Client: The problem at this site is mixed chemistry. Greasy side chains, which want to be buried, lie among positive charges on helices, and beside them runs a loop tail rich in acids. A binder has to cover the oil without leaving a charge facing its like. The target is the small subunit of a phage terminase from Tissierellales, possibly one domain of it, and the binder is an 82-residue minibinder.

Target sequence: MDEIDMQGQLQAAREKRYKSRKRKRNVIKKGLLSQLDELGISGKHFEDLVEDYMSLWDTKNELIFDIEDKGVSVFYQNGANQWGYKKNDSVAELNRVNAQMLKIIASLHLQPEAKEDDGDFTL
Starting binder: MREFFKRLLELLKEAREKADDKKKEILDQMISNVEAAIRYGDLLFSSEEAARIYLRIKAKSALQIAPDPDIRKDIEILLEEV

Predicted starting complex, target first:
Amino acid sequence: MDEIDMQGQLQAAREKRYKSRKRKRNVIKKGLLSQLDELGISGKHFEDLVEDYMSLWDTKNELIFDIEDKGVSVFYQNGANQWGYKKNDSVAELNRVNAQMLKIIASLHLQPEAKEDDGDFTL
Amino acid sequence: MREFFKRLLELLKEAREKADDKKKEILDQMISNVEAAIRYGDLLFSSEEAARIYLRIKAKSALQIAPDPDIRKDIEILLEEV
């Protein structure tokens, strides 16, 4: 199997995930804005924070799939005789993005939406 | 998926109890991240697939630092089931 076929399969998977994510993104964004309206919170600043959250949500989910594609360790070479595996930098970035999302959730007093679930985490 | 996150959370807490101070700090961060995943779910993930991959990321990270072979075995079993 060629690298070209692998790249084509990766691109198709990214496009499928993007389309599915776009629908979910819109649902989540509307839900967050609805919660703010119920709390009497309005204004451009708060709408911008929700958009910032959704941008971080996009980035987090892209990082998740990027790490799956590349693994948690990546090959590196540092000079001719220095090489090995190191932690994928996207893992550290994932942690930072997640922390920023949680800060926005806390500052806006957003509630977890309880989906009608059966004890599983359904999306 | 919530049950898998809860299983990992318990294993992280067990690993934390046996870890040195440096590893405890890392495990505390992992514990906090897994607790947030359980609490916020859909607000954090685009799909069940994204949540499953995230769980695998955390489990593999925990596997690298868990000090006890029984805990490592339990994490490996979890990874095979997810």

Consultant: Every verdict on binding here is read from a computed prediction of the interface, and the structures are computed too; none of it is measured. In the starting model, the binder's second and third helices and the loop between them do most of the work. Binder Phe45, Ala50 and Ile53 cover the target's Ile64 and neighbors, binder Asp42 forms salt bridges with target Lys24 and Lys115, and the binder's first residues meet Phe121 in the target's tail. This design is the first template.

Client: Start with Leu44, near the end of the binder's second helix. What does L44I do?

Consultant: That mutant is expected to be a weaker binder, so the template stays. Leu44 makes a backbone hydrogen bond to the target's Lys60. The model settles on no clear placement for Ile44, so there are no new contacts to compare. Isoleucine is just as greasy but branches closer to the backbone, and that shape may suit the spot less well.

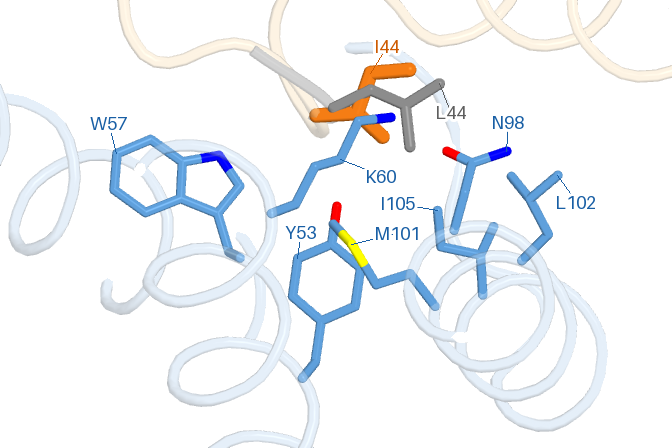
Close-up of L44I, with the old side chain in gray, the new one in orange, and the target's Tyr53, Trp57, Lys60 and Leu102 among the residues in blue. Dashes in these pictures mark polar contacts in a single prediction; the discussion ignores those that don't recur across predictions.

Client: Next, a double mutant: E3Q in the first helix and F45A in the loop after the second.

Consultant: It ranks lower, and neither substitution is kept. Glu3 has no steady partner on the target, whereas Phe45 lies against target Lys60, Ile64 and Phe121. The mutant's own placement is unclear. Losing a large aromatic from a greasy patch is a plausible cause, but the pair was changed together, so the blame can't be assigned.

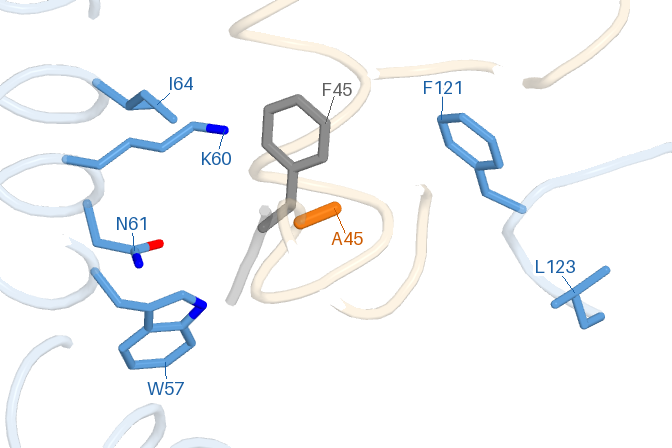
Close-up of F45A near the target's Trp57, Lys60, Ile64 and Phe121.

Client: What about D42N, late in the second helix, together with Q64E at the far end of the third?

Consultant: This mutant is predicted to bind more tightly, and both substitutions enter the template. Asp42 had salt bridges to target Lys24 and Lys115. Asn42 gives those up, keeps a hydrogen bond to Lys24 and adds one to the backbone of target Thr122. Residue 64 only shifts a slight touch from target Ser73 to Lys87. A neutral amide may suit a spot between lysines and an acidic tail, though this mutant alone doesn't separate the two changes.

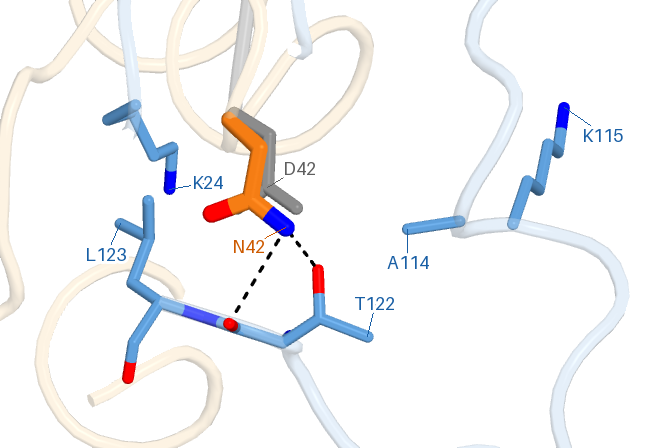
Close-up of D42N beside the target's Lys24, Lys115 and Thr122.

Client: Now a triple: R39A and L44M in the second helix, and K73R in the fourth.

Consultant: Binding is predicted to improve, and all three are carried forward. Met44 now rests on target Leu102, and its backbone hydrogen-bonds to Trp57 and Asn61, where Leu44 had only loose contacts. Residue 39 merely grazes the target before and after, and residue 73 doesn't reach it. Elsewhere, binder Asn33 gains a hydrogen bond to target Asn98, while Met1 and Phe5 leave Phe121. Methionine's flexible, unbranched chain may fit this greasy spot better, but three changes share the result.

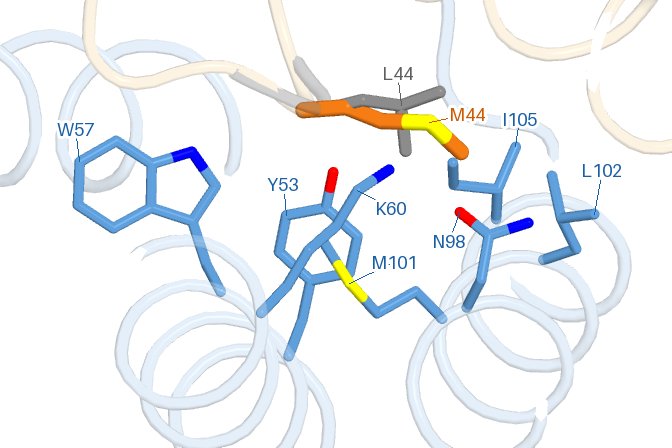
Close-up of L44M among the target's Trp57, Lys60, Met101 and Leu102.

Client: Consider A66T, in the loop after the third helix.

Consultant: The mutant is predicted to bind about as tightly as the template, which stays as it is. Neither Ala66 nor Thr66 has a steady contact with the target. A small change that far from the interface would be expected to matter little.

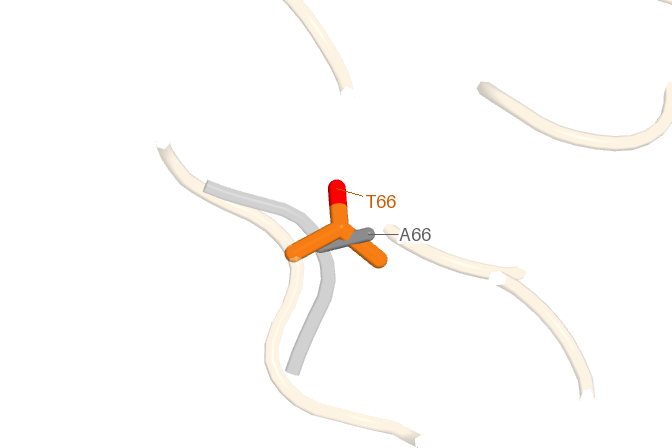
Close-up of A66T, with no target residue near enough to be drawn.

Client: Back to the loop between helices two and three: F45W with S46T.

Consultant: It ranks far lower, and the template is unchanged. Phe45 sits against target Lys60 and Ile64. Ser46 touches Arg21 and Trp57 and hydrogen-bonds to Asn61 through both backbone and side chain. Both replacements are bulkier, and this crowded loop may have no room for them. The model gives the mutant no clear placement, so that remains a guess, and the two can't be told apart.

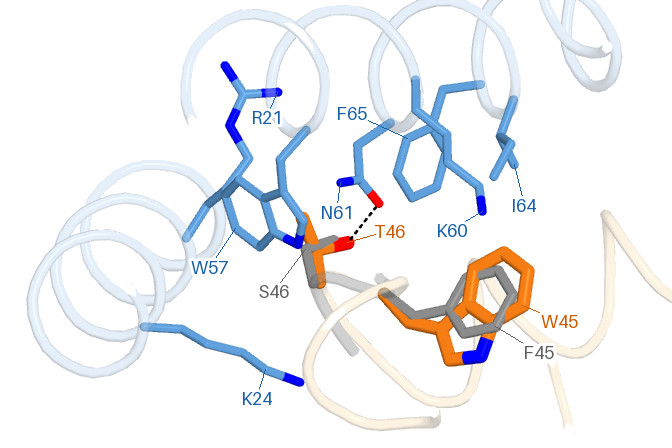
Close-up of F45W and S46T near the target's Arg21, Trp57, Asn61 and Ile64.

Client: Then a mutant spread over three helices: R2H, Y40F and I57K.

Consultant: This one is expected to be a much weaker binder, and nothing is kept. In the template, Arg2 shares a backbone hydrogen bond with target Leu123, Tyr40 lies on Ile105 and Pro112, and Ile57 lies on Ile67. The mutant has no reliable placement to compare. Setting lysine's charge against greasy Ile67 is an obvious suspect, but no single substitution is isolated.

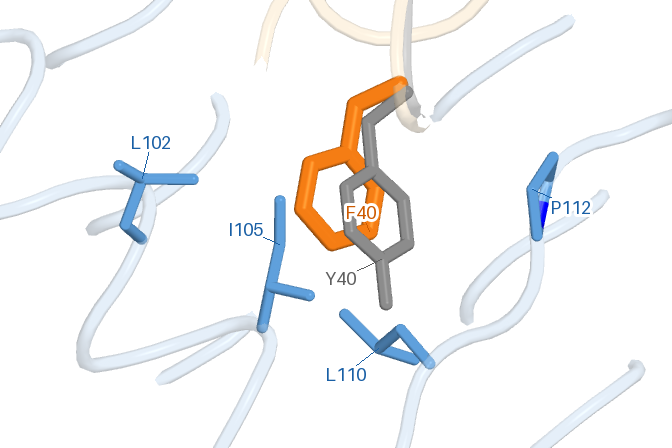
Close-up of Y40F, laid onto the earlier design's pose, near the target's Leu102, Ile105 and Pro112.

Client: Try A37S in the second helix with F45P in the loop.

Consultant: Binding is predicted to be badly impaired, so the template holds. Pro45 still meets target Ile64 but no longer Lys60. Ala37's faint touch on Leu123 disappears. Nearby, Leu43 loses its contact with Leu32 and its backbone hydrogen bond to Trp57, and Asn33 loses its bond to Asn98, though Tyr54 gains one there. Proline is smaller than phenylalanine and not aromatic, so it probably covers less of the patch. The second change clouds the reading.

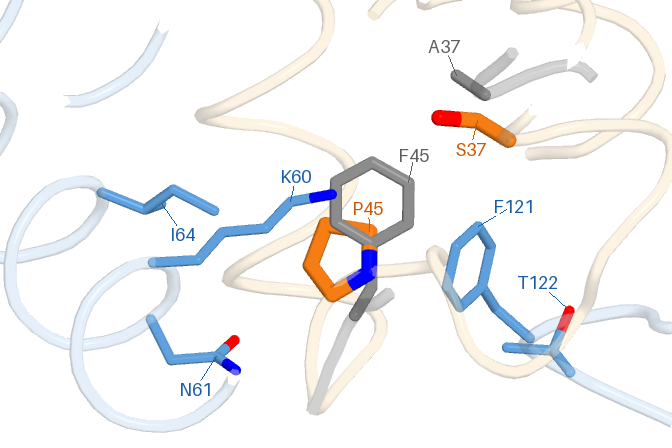
Close-up of F45P and A37S near the target's Lys60, Ile64, Phe121 and Thr122.

Client: A single substitution next: S61L, toward the end of the third helix.

Consultant: The mutant ranks higher than the template and replaces it. Ser61 had no steady contact, while Leu61 lies on the target's Val72 and Lys87. The likely reason is simple: a greasy side chain now covers greasy Val72, where a small polar one left it open. With only one change made, the predicted gain belongs to it.

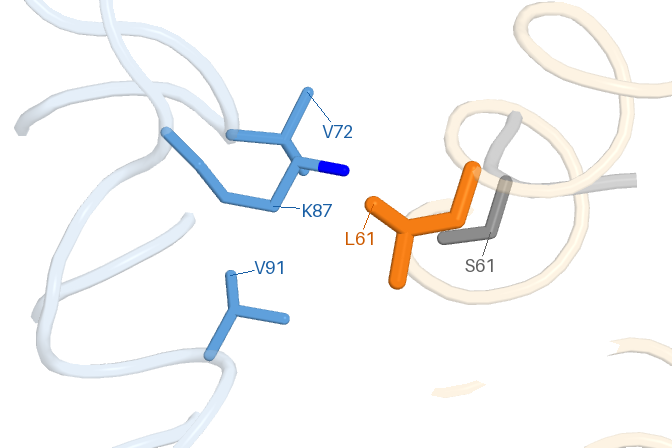
Close-up of S61L against the target's Val72, Lys87 and Val91.

Client: What of A39Q in the second helix, paired with Y54V in the third?

Consultant: It is predicted to bind far more weakly, and the template stands. Residue 39 grazes Pro112 either way. Tyr54 covers target Ile64 and Leu94, and Val54 keeps only Ile64. Met44's backbone also swaps its bonds to Trp57 and Asn61 for one to Lys60. Valine is smaller and lacks the ring, which may explain the lost cover, though the pair was tested only together.

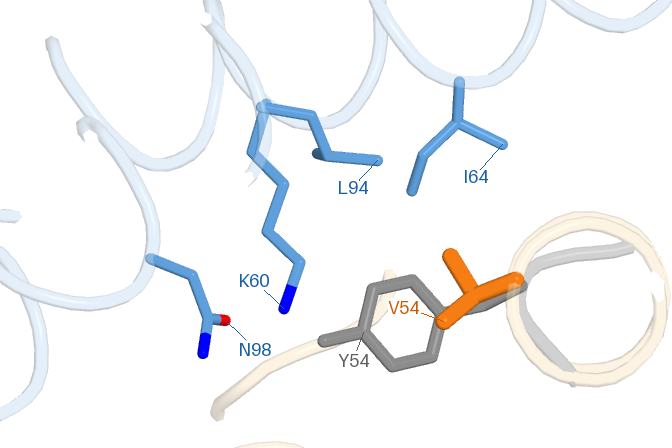
Close-up of Y54V near the target's Lys60, Ile64, Leu94 and Asn98.

Client: And E49D, near the start of the third helix?

Consultant: No real change is predicted, so the template keeps Glu49. Both side chains rest on the target's Phe65, and binder Glu64 picks up a hydrogen bond to Ser73. Aspartate carries the same charge on a slightly shorter chain, which fits so small an effect.

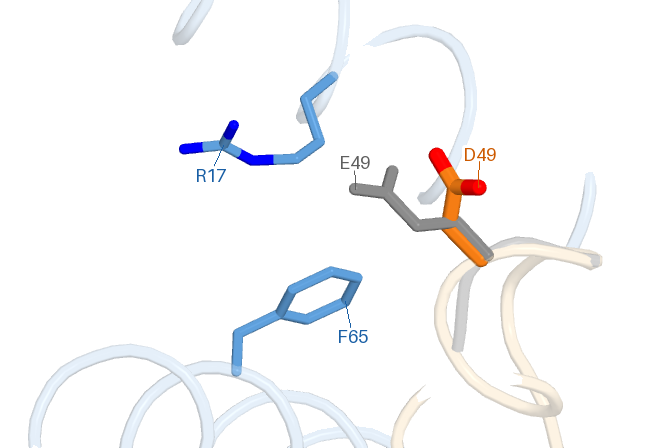
Close-up of E49D beside the target's Arg17 and Phe65.

Client: Another triple: M1I at the very start, with E48G and A51D in the third helix.

Consultant: The mutant ranks far below the template, and none of it is adopted. Met1 touches target Leu123, but Ile1 has no steady contact. Glu48's light touch on Phe121 is gone with glycine, and residue 51 has no steady contact in either version. Weaker cover of the target's greasy tail residues is one possible reason, but the contacts don't say which change costs the most.

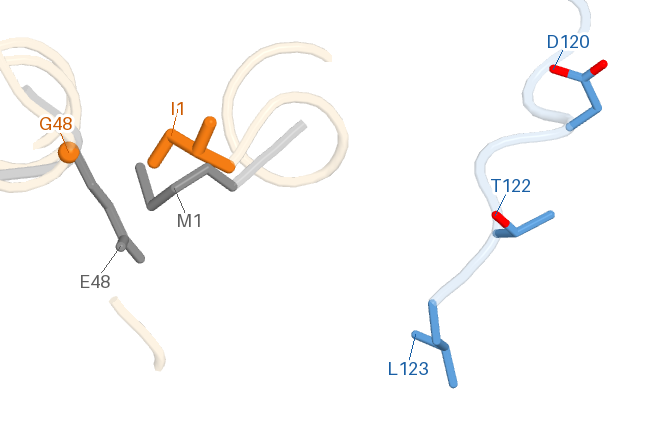
Close-up of M1I and E48G near the target's Asp120, Thr122 and Leu123.

Client: Now E3K in the first helix with I53A in the third.

Consultant: This mutant is expected to be a stronger binder, and both substitutions join the template. The local contacts don't explain it: Ile53 covers target Ile64, Phe65 and Glu68, while Ala53 keeps only Glu68, and residue 3 has no steady contact before or after. The gains lie elsewhere. Arg2 forms a salt bridge with target Glu113, and Met1 hydrogen-bonds through its backbone to Asp120 and rests on Phe121. Swapping an acid for a base near an acidic tail may help, but the credit stays shared.

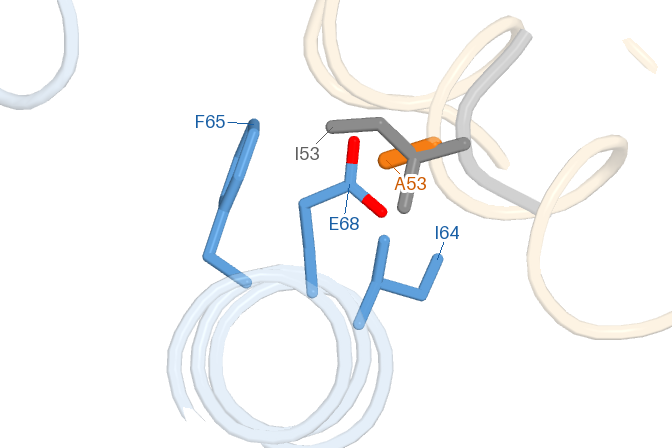
Close-up of I53A near the target's Ile64, Phe65 and Glu68.

Client: Two changes away from the target: D21P in the second helix and P67K in the loop after the third.

Consultant: Predicted binding is essentially level, and the template is kept. Neither position has a steady target contact in either version. Asn42's hydrogen bond to target Glu113 is missing from the mutant's model, yet the ranking hardly moves. Changes this remote would be expected to do little.

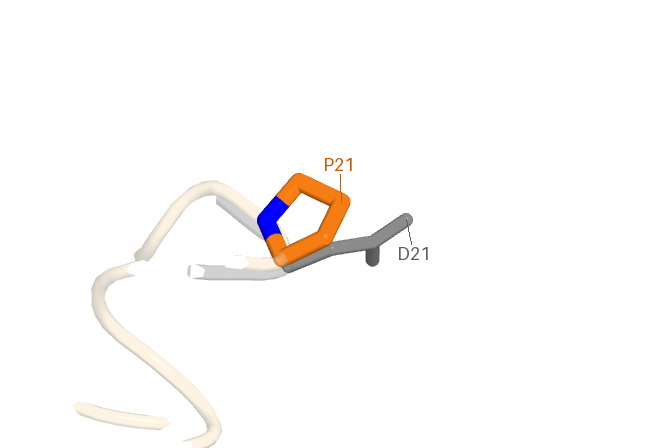
Close-up of D21P, with no target residue near enough to be drawn.

Client: What happens with A36G, N42D and F45L together?

Consultant: The prediction is much weaker binding, and the template remains. Ala36 loses its contact with target Leu102. Asp42 regains a salt bridge to Lys24 but gives up Asn42's hydrogen bonds to Glu113 and to the backbone of Thr122. Leu45 moves from Ile64 and Leu123 to Phe121. Arg2 also loses its salt bridge with Glu113. An acid at 42 brings like charge toward Glu113, a plausible part of the cost, but this mutant can't weigh the three.

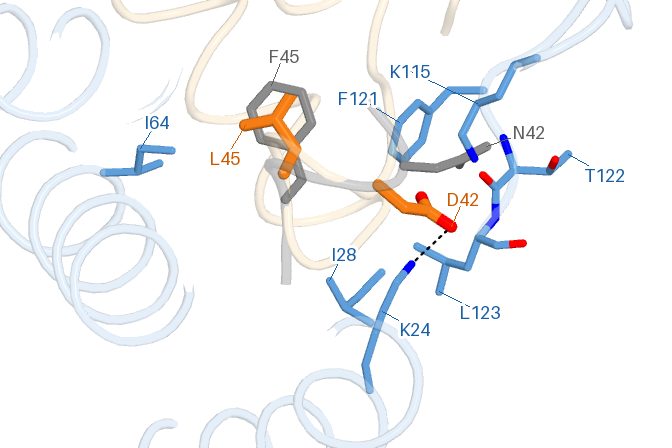
Close-up of N42D and F45L near the target's Lys24, Ile64, Phe121 and Thr122.

Client: Then take N42D by itself.

Consultant: Alone, it is still predicted to impair binding, so Asn42 stays. Asn42 bonds to Glu113 and to the backbone of Thr122 and lies against Phe121. Asp42 has only loose contacts, including one with Lys24, and Arg2's salt bridge with Glu113 is lost again. Repulsion between two acids is the likely reason. Here the drop belongs to this one substitution.

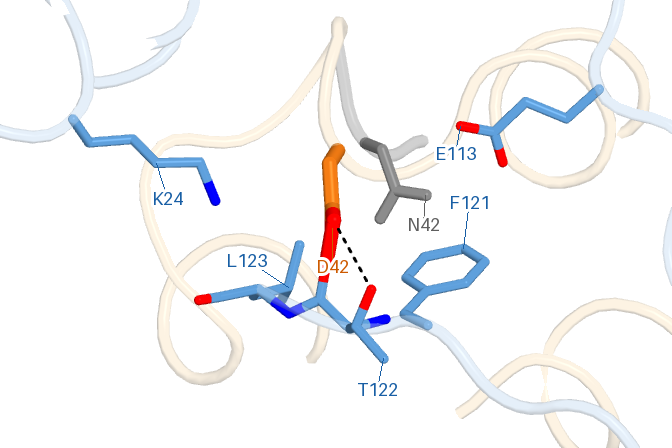
Close-up of N42D near the target's Lys24, Glu113, Phe121 and Thr122.

Client: Next, D21P again, with I65V and A66T around the end of the third helix.

Consultant: The mutant ranks level with the template, which is left alone. None of the three positions has a steady contact with the target, before or after, so there is little at the interface for them to disturb.

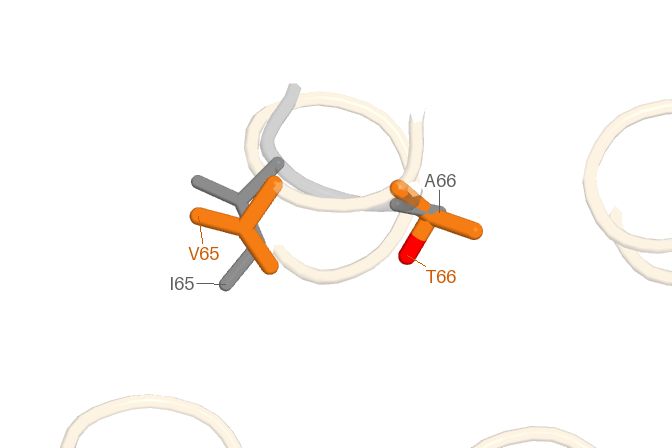
Close-up of I65V and A66T, with no target residue near enough to be drawn.

Client: And M44L, which puts the original leucine back?

Consultant: It is expected to be a far weaker binder, and Met44 is retained. Leu44 keeps the backbone hydrogen bond to target Asn61 but loses the one to Trp57 and the contact with Leu102. Phe45 shifts from Leu123 to Lys60 and Phe121, and Glu48 ends up close to Asp120, which has the same charge. Both side chains are greasy, so shape and flexibility probably make the difference. Since nothing else changes, the loss is leucine's.

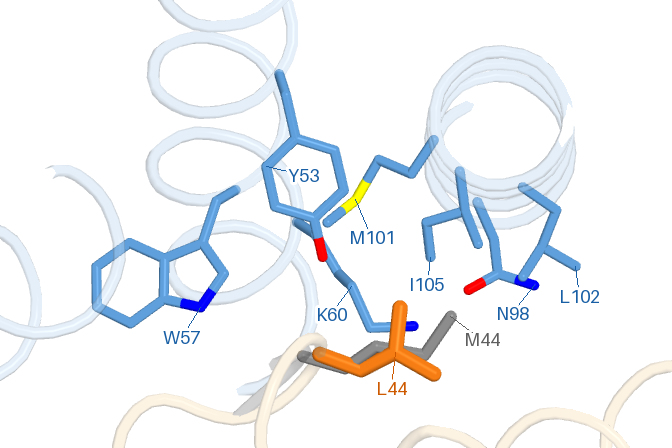
Close-up of M44L among the target's Trp57, Lys60, Met101 and Leu102.

Client: What about I26T in the second helix, with I65V and A66T?

Consultant: Predicted binding is about the same, and the template doesn't change. All three positions lack steady target contacts in both versions, so the flat result fits.

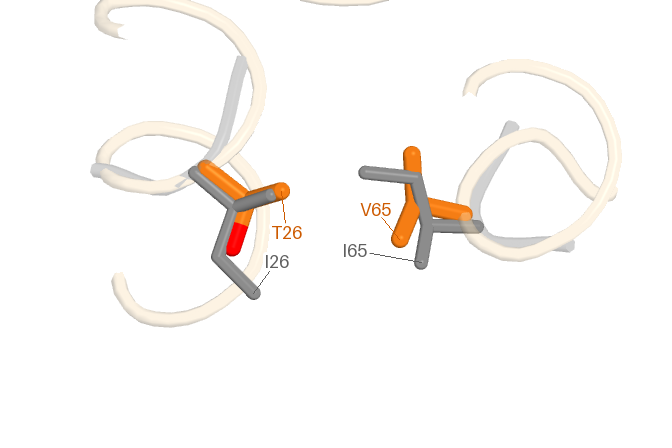
Close-up of I65V and I26T, with no target residue near enough to be drawn.

Client: Which design stands as the overall best?

Consultant: The template that now carries D42N, Q64E, R39A, L44M, K73R, S61L, E3K and I53A. It ranks far above the starting design, though whether it binds in reality is unknown.

Best design: MRKFFKRLLELLKEAREKADDKKKEILDQMISNVEAAIAYGNLMFSSEEAARAYLRIKAKLALEIAPDPDIRRDIEILLEEV

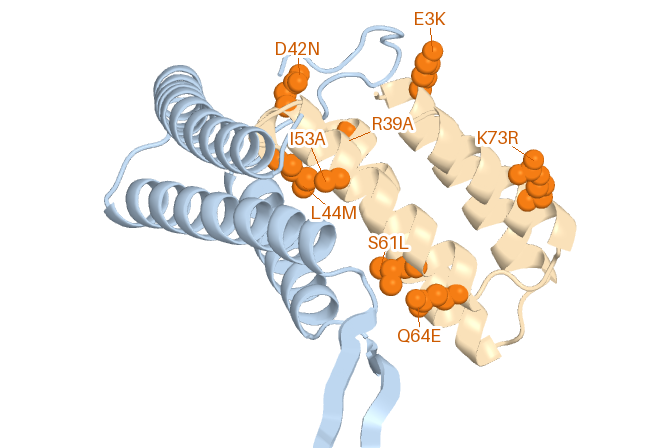
The whole final complex, with the target in pale blue, the binder in pale orange, and the side chains that differ from the start as orange spheres.

Client: So what does this target want from a binder?

Consultant: The predictions favor three choices most clearly, because single substitutions test them. Position 42 wants a neutral amide, asparagine, that can bond beside the target's Glu113 and Thr122; avoid an acid there. Position 44 wants methionine's flexible greasy chain near Leu102; both leucine and isoleucine rank lower. Position 61 wants a greasy side chain, leucine, over Val72.

Other lessons are less certain. Phenylalanine at 45 looks valuable against Ile64, since alanine, tryptophan, proline and leucine all appear in weaker mutants, but always with other changes. Likewise, it seems prudent to keep Ser46 bonded to Asn61, Tyr54 over Ile64 and Leu94, Tyr40 on Ile105 and Pro112, and greasy Ile57 on Ile67. Position 49 accepts either acid. Alanine at 53 is acceptable alongside Lys3, so more buried grease isn't always better.

At the binder's start, a positive Arg2 suits the acidic tail by pairing with Glu113, and Met1 suits greasy Phe121. Positions 21, 26, 65, 66 and 67 don't touch the target, and the changes tried there barely move the prediction. The effort belongs at the contact positions, with grease over grease and no acid facing the acidic tail.